Designing a minibinder against a cytokinin phosphoribohydrolase

The chosen site on cytokinin riboside 5'-monophosphate phosphoribohydrolase, from Actinomycetota, poses a problem of mixed chemistry. Its largely helical surface sets aromatic and aliphatic side chains beside acidic and basic ones, so a partner must accommodate both oily and charged groups. All structures and binding outcomes here are computed predictions, and none is measured in an experiment.

Target sequence: MRIAVYCSASSSIDQKYLDLAFDIGVAIANVGADLVWGGGQISMMGAAAKGARERGAKTFGVIPEKLVTVEFEDPEATEMFIVSNMRTRKAKIEELADAFIMLPGGIGTLEEFFEIWVGRKLGYHSKPVVVCDPYGTFALLRSALDYLSDEEFIGANPNELVAWCSDIPSTILACTK

Starting binder, 63 residues: QDDREEEEAMLEDLEEMIEKMMQILENMEKQGLEGTEMYKLLKIFFEILQRMYDEVEEEIANQ

In silico complex, binder last:
């Protein structure tokens, strides 16, 4: 089983988010799963890969050619897929993963979330979409999805398509069910 | 041909989502809510839907 982690690549992020990413990596490994991620060593990406690898998980990275030097491609990845652009990066991660974890992040993380969520809504995939948000960082996103449901945009409650988790154990459970 | 039919149905679904999101955003604009963080987030979502539409359309064109 392979679990994808989407998270911030920002160099100026609170240590608690780095610790969260590391602990998610550890938790993925502890349930016998492997990591799929952006392939970089920066920020939360590096922390997640380090946590997974320290507990014996395989790490499957996907990195665009242009970002190899910017994100410091991880030489310790079990396998690295070098792809042509960000679109093919997203598609390859979605192909490799059996479930998706969204950690707190910036605008790029939100874009990844919306694409995966729409894909599930439209039937592109039926894989678990899980948000791990112990700090309430995504409260506005959750409220936006509820607002869209009330406006009959989606038809169903957002929680039917997304597992909203506030801790790591529940996050991992939602990926494996 | 069956793949093309599925992709064309997918374009129709995306177009419907885009139209509904446009109506929601227009109603928020009429209420003076353009400055809100909710509006900004939904605007990003609208742009993502448009990009997804363009990608499927391009896939059909490259077949």
């Amino acid at each position: 089983m392979r679990i994808a982690v989407y998270c911030s690549a920002s160099s100026s992020i609170d240590q608690k988010y780095l610790d969260l990413a590391f602990d998610i990596g550890v938790a993925i490994a502890n349930v016998g799963a492997d990591l799929v991620w952006g392939g970089g060593q920066i920020s939360m990406m590096g922390a997640a890969a380090k946590g997974a690898r320290e507990r014996g998980a395989k790490t499957f990275g996907v990195i665009p050619e242009k970002l190899v030097t910017v994100e410091f491609e991880d030489p310790e990845a079990t396998e690295m897929f070098i792809v042509s652009n960000m679109r093919t990066r997203k598609a390859k991660i979605e192909e490799l993963a059996d479930a998706f974890i969204m950690l707190p992040g910036g605008i790029g993380t939100l874009e990844e979330f919306f694409e995966i969520w729409v894909g599930r809504k439209l039937g592109y995939h039926s894989k678990p979409v899980v948000v791990c948000d112990p700090y309430g960082t995504f409260a506005l996103l959750r409220s936006a999805l509820d607002y869209l449901s009330d406006e009959e945009f989606i038809g169903a409650n957002p929680n039917e398509l997304v597992a909203w988790c506030s801790d790591i154990p529940s996050t991992i459970l939602a990926c494996t069910k | 041909q069956d793949d093309r039919e599925e992709e064309e149905a997918m374009l129709e679904d995306l177009e419907e989502m885009i139209e509904k999101m446009m109506q929601i955003l227009e109603n928020m604009e009429k209420q003076g809510l353009e400055g809100t963080e909710m509006y900004k987030l939904l605007k990003i979502f609208f742009e993502i839907l448009q990009r997804m539409y363009d990608e499927v359309e391009e896939e059909i064109a490259n077949q």

Each trial edits the reference, meaning the best binder so far, and is compared with it.

1. Q: Is the variant with methionine 17 to leucine, leucine 49 to valine and glutamate 55 to lysine predicted to lose affinity?

A: Yes, much predicted affinity is lost, and the reference stands. In the binder's first helix, Met17 contacts target Val118, Leu122 and Phe153. In its second, Leu49 meets target Val118 and Glu55 meets target Arg87. The variant cannot be placed reliably. Shorter side chains may loosen the packing, and lysine may repel Arg87, but these effects are not separated.

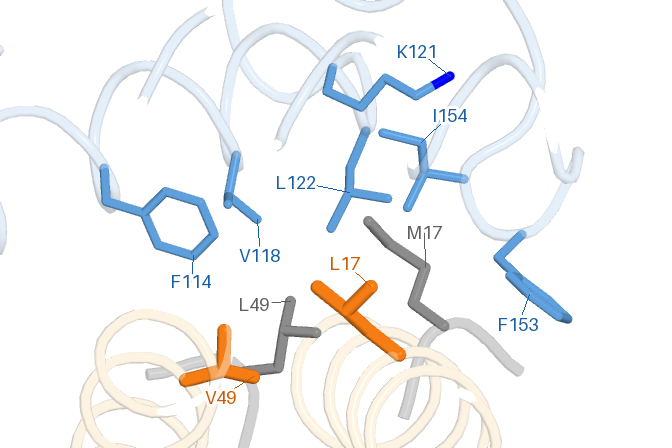
Methionine 17 to leucine and leucine 49 to valine, with old side chains gray, new ones orange and target residues, including Val118, Leu122 and Phe153, blue. These views use one predicted model apiece and draw its polar contacts as dashes; the text goes by what most predictions agree on, which may be fewer bonds.

2. Q: How would isoleucine 48 to leucine and arginine 51 to aspartate change the binder's engagement with the target?

A: They greatly weaken predicted engagement and are dropped. In the second helix, Ile48 rests against target Glu111 and Phe114, while Arg51 forms a salt bridge with target Glu115 despite lying near target Lys90. No dependable pose emerges for the variant. Aspartate plausibly turns the attraction to Glu115 into repulsion, though leucine's different branching could also matter.

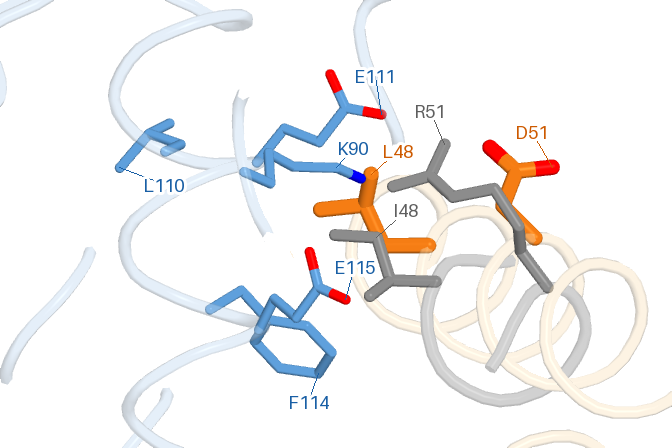
Isoleucine 48 to leucine and arginine 51 to aspartate, with target Lys90, Glu111, Phe114 and Glu115.

3. Q: Is methionine 17 to leucine with isoleucine 48 to tyrosine favourable or unfavourable for binding?

A: Strongly unfavourable in the prediction, so neither edit is kept. The variant's position is too uncertain to assign contacts. Tyrosine may be too bulky for the space Ile48 fills beside target Glu111 and Phe114. However, the edit at 17 also appears in trial 1 and could contribute to both losses.

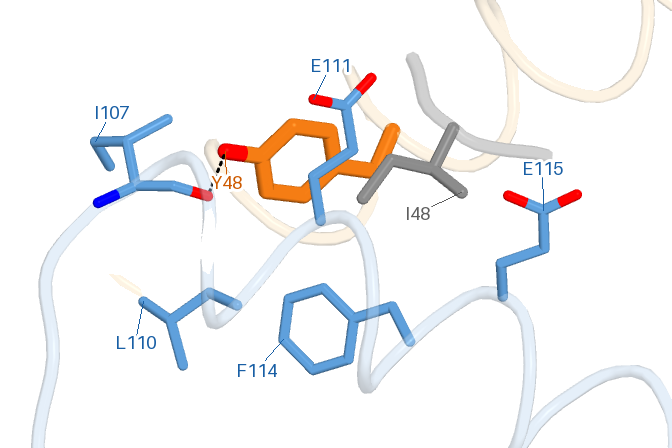
Isoleucine 48 to tyrosine, with target Ile107, Leu110, Glu111, Phe114 and Glu115.

4. Q: Do isoleucine 48 to valine and valine 56 to alanine make the binder–target association less stable?

A: No, the modelled association becomes far more stable, and this is the new reference. Val48 keeps the contacts with target Glu111 and Phe114 and adds Glu115. Position 56, also in the second helix, has no consistent contact before or after. Binder Met10 gains a backbone hydrogen bond to target Tyr124, while binder Met21 leaves target Leu148. The smaller valine may let the helix settle better, although an indirect effect of Ala56 remains possible.

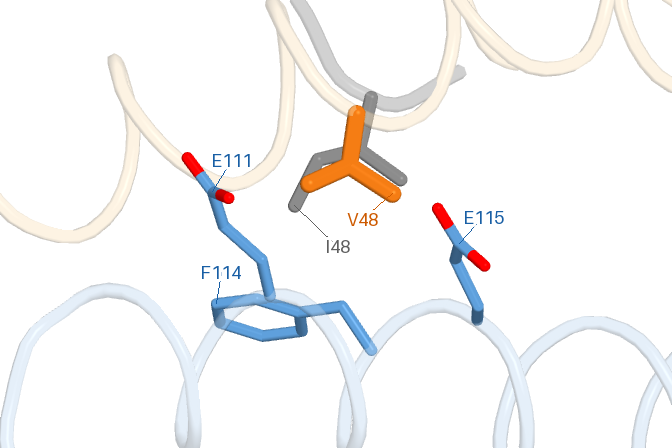
Isoleucine 48 to valine, with target Glu111, Phe114 and Glu115.

5. Q: Would the variant with lysine 20 to isoleucine, leucine 41 to aspartate and arginine 51 to asparagine bind less or more avidly than the reference?

A: Far less avidly, by prediction, and it is discarded. First-helix Lys20 lies against target Phe153. Second-helix Leu41 sits among target Leu110, Phe114, Leu140, Leu141 and Ala144, and Arg51 pairs with target Glu111 and Glu115. The variant has no trustworthy pose, but burying aspartate among oily groups is probably costly, and neutral asparagine cannot form salt bridges.

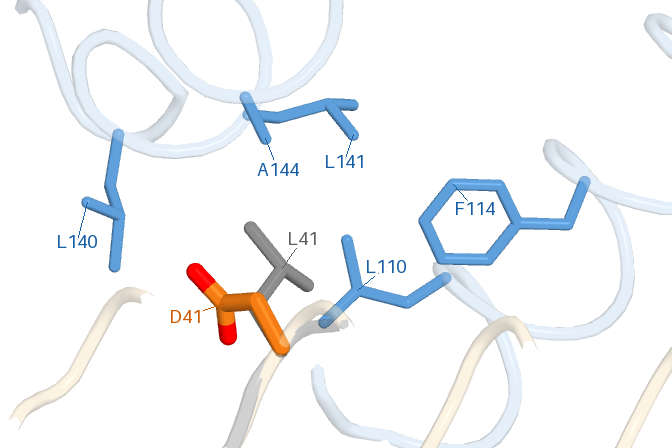
Leucine 41 to aspartate, overlaid on the earlier design's pose, with target Leu110, Phe114, Leu140, Leu141 and Ala144.

6. Q: Would the variant with leucine 49 to valine and arginine 51 to lysine bind less well than the reference?

A: Yes, it is predicted to bind far less well, so the reference stays. Val49 only grazes target Val118, which leucine packs against. Lys51 loses the salt bridges to target Glu111 and Glu115 yet remains near target Lys90. Binder Met17 and Phe45 lose target Phe153, and binder Glu55 approaches the like-charged target Glu115. Arginine's reach and branched tip may matter beyond its charge, though the shortening at 49 could also explain the loss.

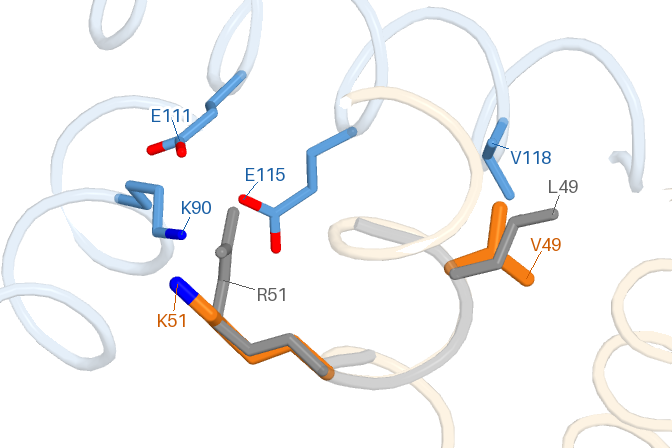
Arginine 51 to lysine and leucine 49 to valine, with target Lys90, Glu111, Glu115 and Val118.

7. Q: Is the variant with lysine 20 to phenylalanine, glutamate 37 to valine and glutamate 58 to asparagine expected to lose affinity?

A: Yes, computed affinity falls sharply, and the edits are dropped. In the reference, Lys20 contacts target Phe153, while in the second helix Glu37 brushes target Leu140 and Glu58 has no regular partner. The variant cannot be positioned with confidence, and these sparse contacts do not explain so large a loss.

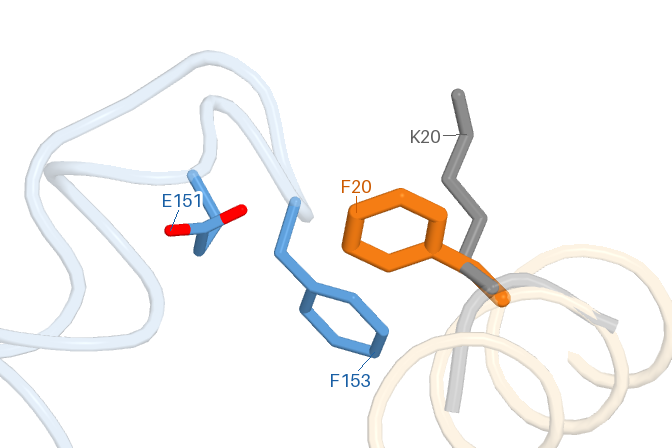
Lysine 20 to phenylalanine, overlaid on the earlier design's pose, with target Glu151 and Phe153.

8. Q: How would isoleucine 44 to leucine, phenylalanine 45 to tyrosine and glutamate 59 to arginine change engagement with the target?

A: They strengthen predicted engagement, and all three second-helix edits enter the reference. Where Ile44 meets target Phe114, Leu44 also reaches Ile107, Leu110 and Glu111. Tyr45 retains target Phe114, Trp117 and Leu148 but here loses Val118 and Phe153. Binder Met17 gains target Lys121, and binder Met21 regains Leu148. The charges look less comfortable: position 59, previously unengaged, puts arginine near target Arg87, binder Glu55 nears target Glu115, and binder Arg51 loses its bridge to Glu111. Broader packing may outweigh these costs, but no single edit can be credited.

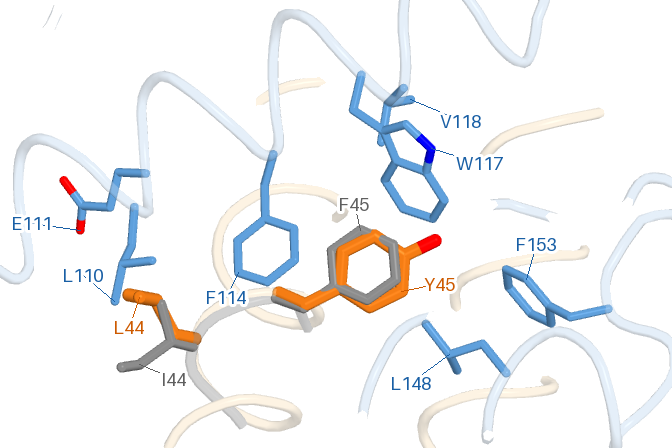
Phenylalanine 45 to tyrosine and isoleucine 44 to leucine, with target Leu110, Phe114, Trp117 and Leu148.

9. Q: Is aspartate 2 to isoleucine favourable or unfavourable for binding?

A: Favourable, as modelled, and it joins the reference. Asp2, in the binder's opening loop, makes no lasting contact, whereas Ile2 lies against target Tyr124. Binder Glu7 gains a hydrogen bond to that tyrosine, and binder Met10 trades its backbone bond there for packing against target Leu122 and Gly123. Binder Met17 loses target Val118. An oily side chain probably suits the tyrosine ring better than a carboxylate does.

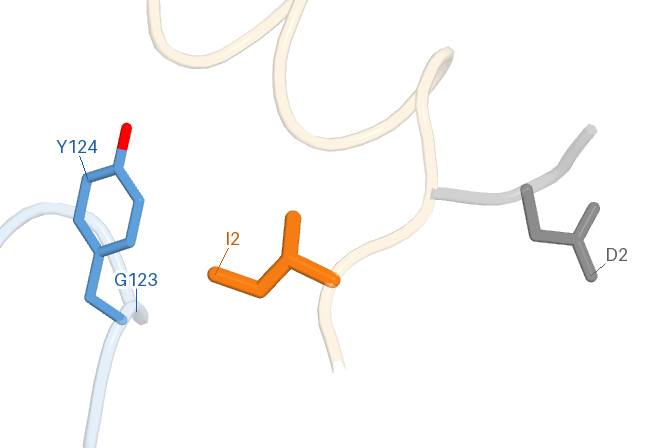
Aspartate 2 to isoleucine, with the old binder overlaid on the new pose beside target Gly123 and Tyr124.

10. Q: Do methionine 10 to glutamine, asparagine 27 to arginine and leucine 42 to phenylalanine make the association less stable?

A: Yes, the predicted association becomes less stable, and the reference holds. First-helix Met10 contacts target Leu122, Gly123 and Tyr124; Gln10 keeps Tyr124 and hydrogen-bonds to the Leu122 backbone. Further along that helix, Arg27 gives an unengaged position a hydrogen bond to target Tyr147. Second-helix Phe42 adds target Ala144 and Tyr147 to leucine's contact with Leu148. Binder Ile2 and Glu7 lose Tyr124, which may outweigh these gains even though binder Met52 now reaches it.

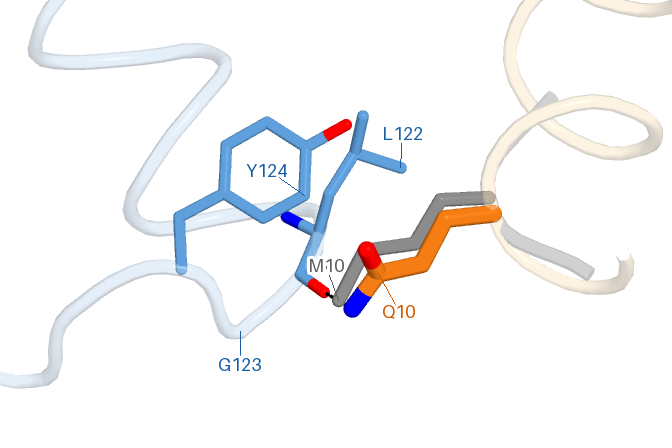
Methionine 10 to glutamine, with target Leu122, Gly123 and Tyr124.

11. Q: Would the variant with leucine 44 to glutamate, methionine 52 to tyrosine and glutamate 58 to leucine bind less or more avidly than the reference?

A: Much less avidly, according to the prediction, so it is set aside. Along the second helix, Leu44 contacts target Ile107, Leu110, Glu111 and Phe114, Met52 contacts target Glu115 and Val118, and Glu58 now pairs with target Arg87. Lacking a credible pose for the variant, one can only infer causes: Glu44 brings charge to an oily patch beside another glutamate, Tyr52 may crowd its neighbours, and Leu58 forfeits a salt bridge.

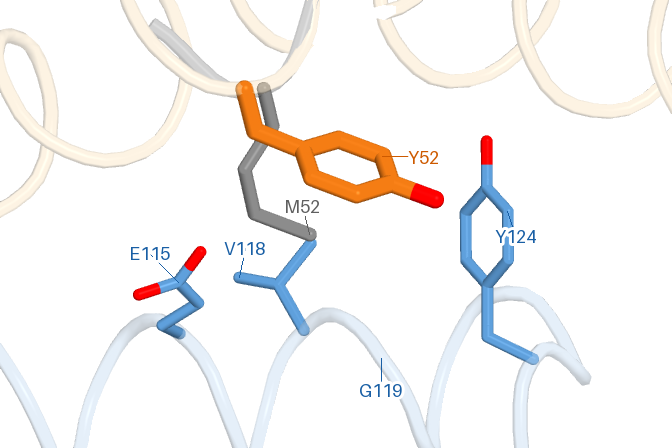
Methionine 52 to tyrosine, overlaid on the earlier design's pose, with target Glu115, Val118, Gly119 and Tyr124.

12. Q: Would the variant with methionine 10 to glutamine and leucine 42 to phenylalanine bind less well than the reference?

A: Yes, less well in the model, and it is not kept. Phe42 again spans target Ala144, Tyr147 and Leu148. Gln10 retains only target Tyr124, which binder Ile2 and Glu7 again lose. The decline seen in trial 10 therefore does not require binder Arg27.

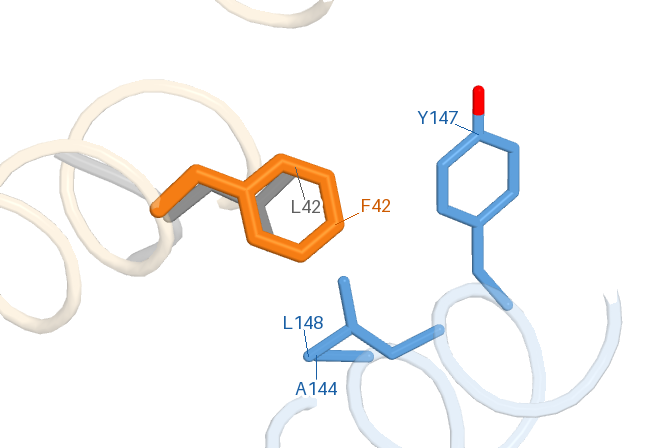
Leucine 42 to phenylalanine, with target Ala144, Tyr147 and Leu148.

13. Q: Is the variant with methionine 10 to glutamine alone predicted to lose affinity?

A: Yes, predicted affinity is lost, so methionine stays. Gln10 touches target Tyr124 and hydrogen-bonds to the backbone of target Leu122, but gives up methionine's packing against Leu122 and Gly123. Binder Lys20 gains target Phe153 and binder Met52 gains Tyr124. As in every Gln10 variant, binder Glu7 loses its hydrogen bond to Tyr124, suggesting that nonpolar methionine helps organise this region.

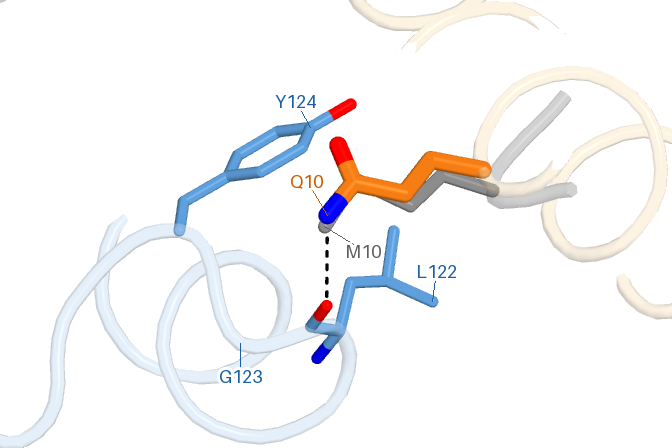
Methionine 10 to glutamine, beside target Leu122, Gly123 and Tyr124.

14. Q: How would lysine 43 to tyrosine change the binder's engagement with the target?

A: It leaves predicted engagement about unchanged, and the reference remains. Neither side chain makes a persistent target contact from this second-helix position, so the ring presumably has nothing to engage.

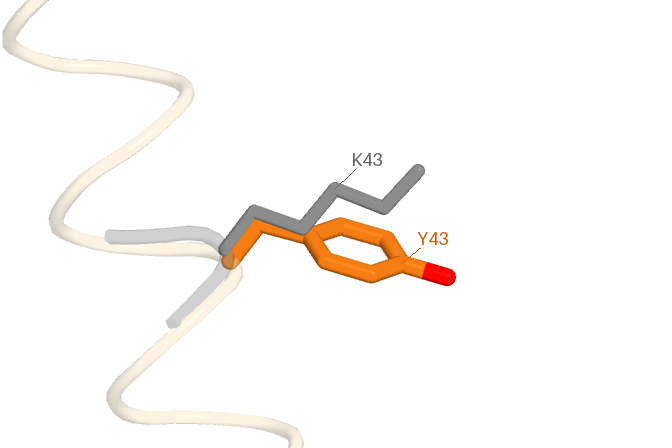
Lysine 43 to tyrosine, with no target residue near enough to draw.

15. Q: Is the combination of aspartate 13 to glutamate, leucine 42 to phenylalanine and aspartate 54 to alanine favourable or unfavourable for binding?

A: Neither; it looks neutral in the prediction and is not adopted. First-helix Asp13 skims target Leu122, whereas the longer Glu13 packs against it and forms a salt bridge with target Lys121. Phe42 spreads as before, and second-helix position 54 stays unengaged. Binder Met17 regains target Val118, while binder Tyr45, which touches it in the current reference, loses it. Binder Lys20 loses its packing and salt bridge with target Glu151. Gains and losses may cancel.

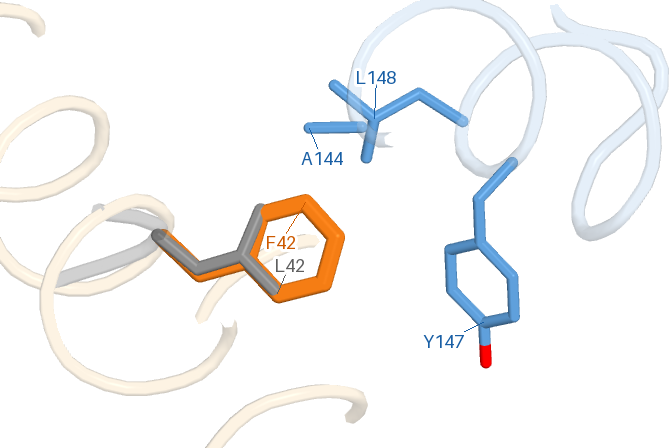
Leucine 42 to phenylalanine, beside target Ala144, Tyr147 and Leu148.

16. Q: Does leucine 42 to phenylalanine alone make the association less stable?

A: No, computed stability is about the same, and leucine stays. The ring keeps target Leu148 and adds Ala144 and Tyr147, so wider contact need not improve predicted binding. This supports glutamine at binder position 10 as the liability in trials 10 and 12.

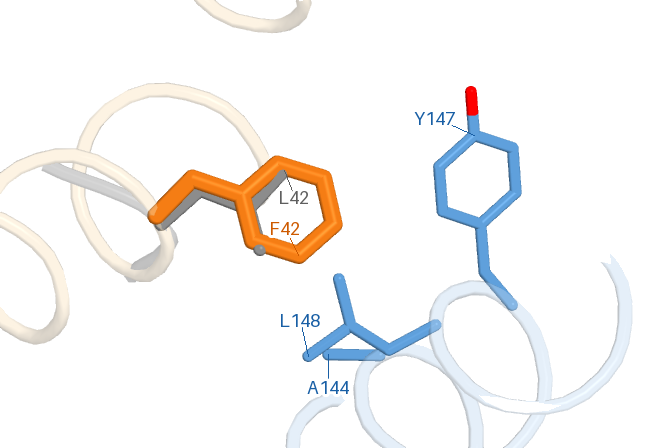
Leucine 42 to phenylalanine, shown with target Ala144, Tyr147 and Leu148.

The best design overall comes from trial 9. It carries aspartate 2 to isoleucine, isoleucine 44 to leucine, phenylalanine 45 to tyrosine, isoleucine 48 to valine, valine 56 to alanine and glutamate 59 to arginine. Its interface is confidently modelled, and it is predicted to bind far better than the start.

Final sequence: QIDREEEEAMLEDLEEMIEKMMQILENMEKQGLEGTEMYKLLKLYFEVLQRMYDEAEERIANQ

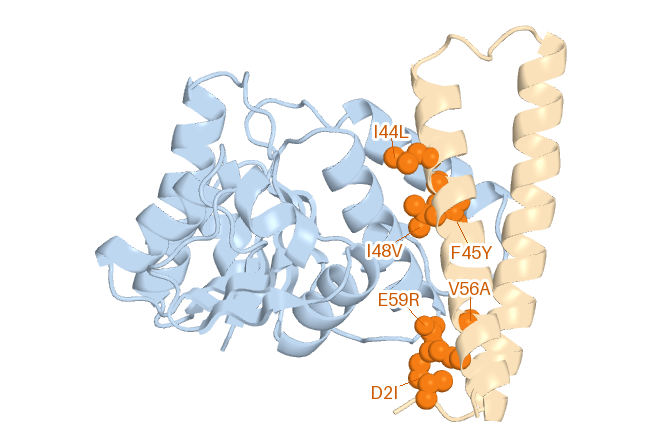
The whole final complex, with the target pale blue, the binder pale orange and side chains that differ from the start as orange spheres.

The predictions favour a largely nonpolar face on the binder's second helix. Aliphatic Leu41 and Leu44, aromatic Tyr45 and compact Val48 gather around target Phe114, while Leu49 and Met52 cover target Val118. Binder Met21, Ile24, Met38 and Leu42 extend this packing along the target from Leu140 to Glu151.

Around target Lys121 to Tyr124, they favour hydrophobic side chains at binder positions 2 and 10, accompanied by Leu14, Met17 and a hydrogen bond from Glu7. At the charged margins, binder Arg51 pairs with target Glu111, binder Lys20 with target Glu151, and binder Glu55 and Glu58 with target Arg87.

The clearest edit to avoid is glutamine at binder position 10. The predictions also disfavour acids at 41, 44 or 51, lysine or asparagine at 51, leucine or tyrosine at 48, valine at 49, leucine at 17 and oily residues at 20, though these appear only alongside other edits. Added aromatic bulk at 42 or 43 brings no predicted gain.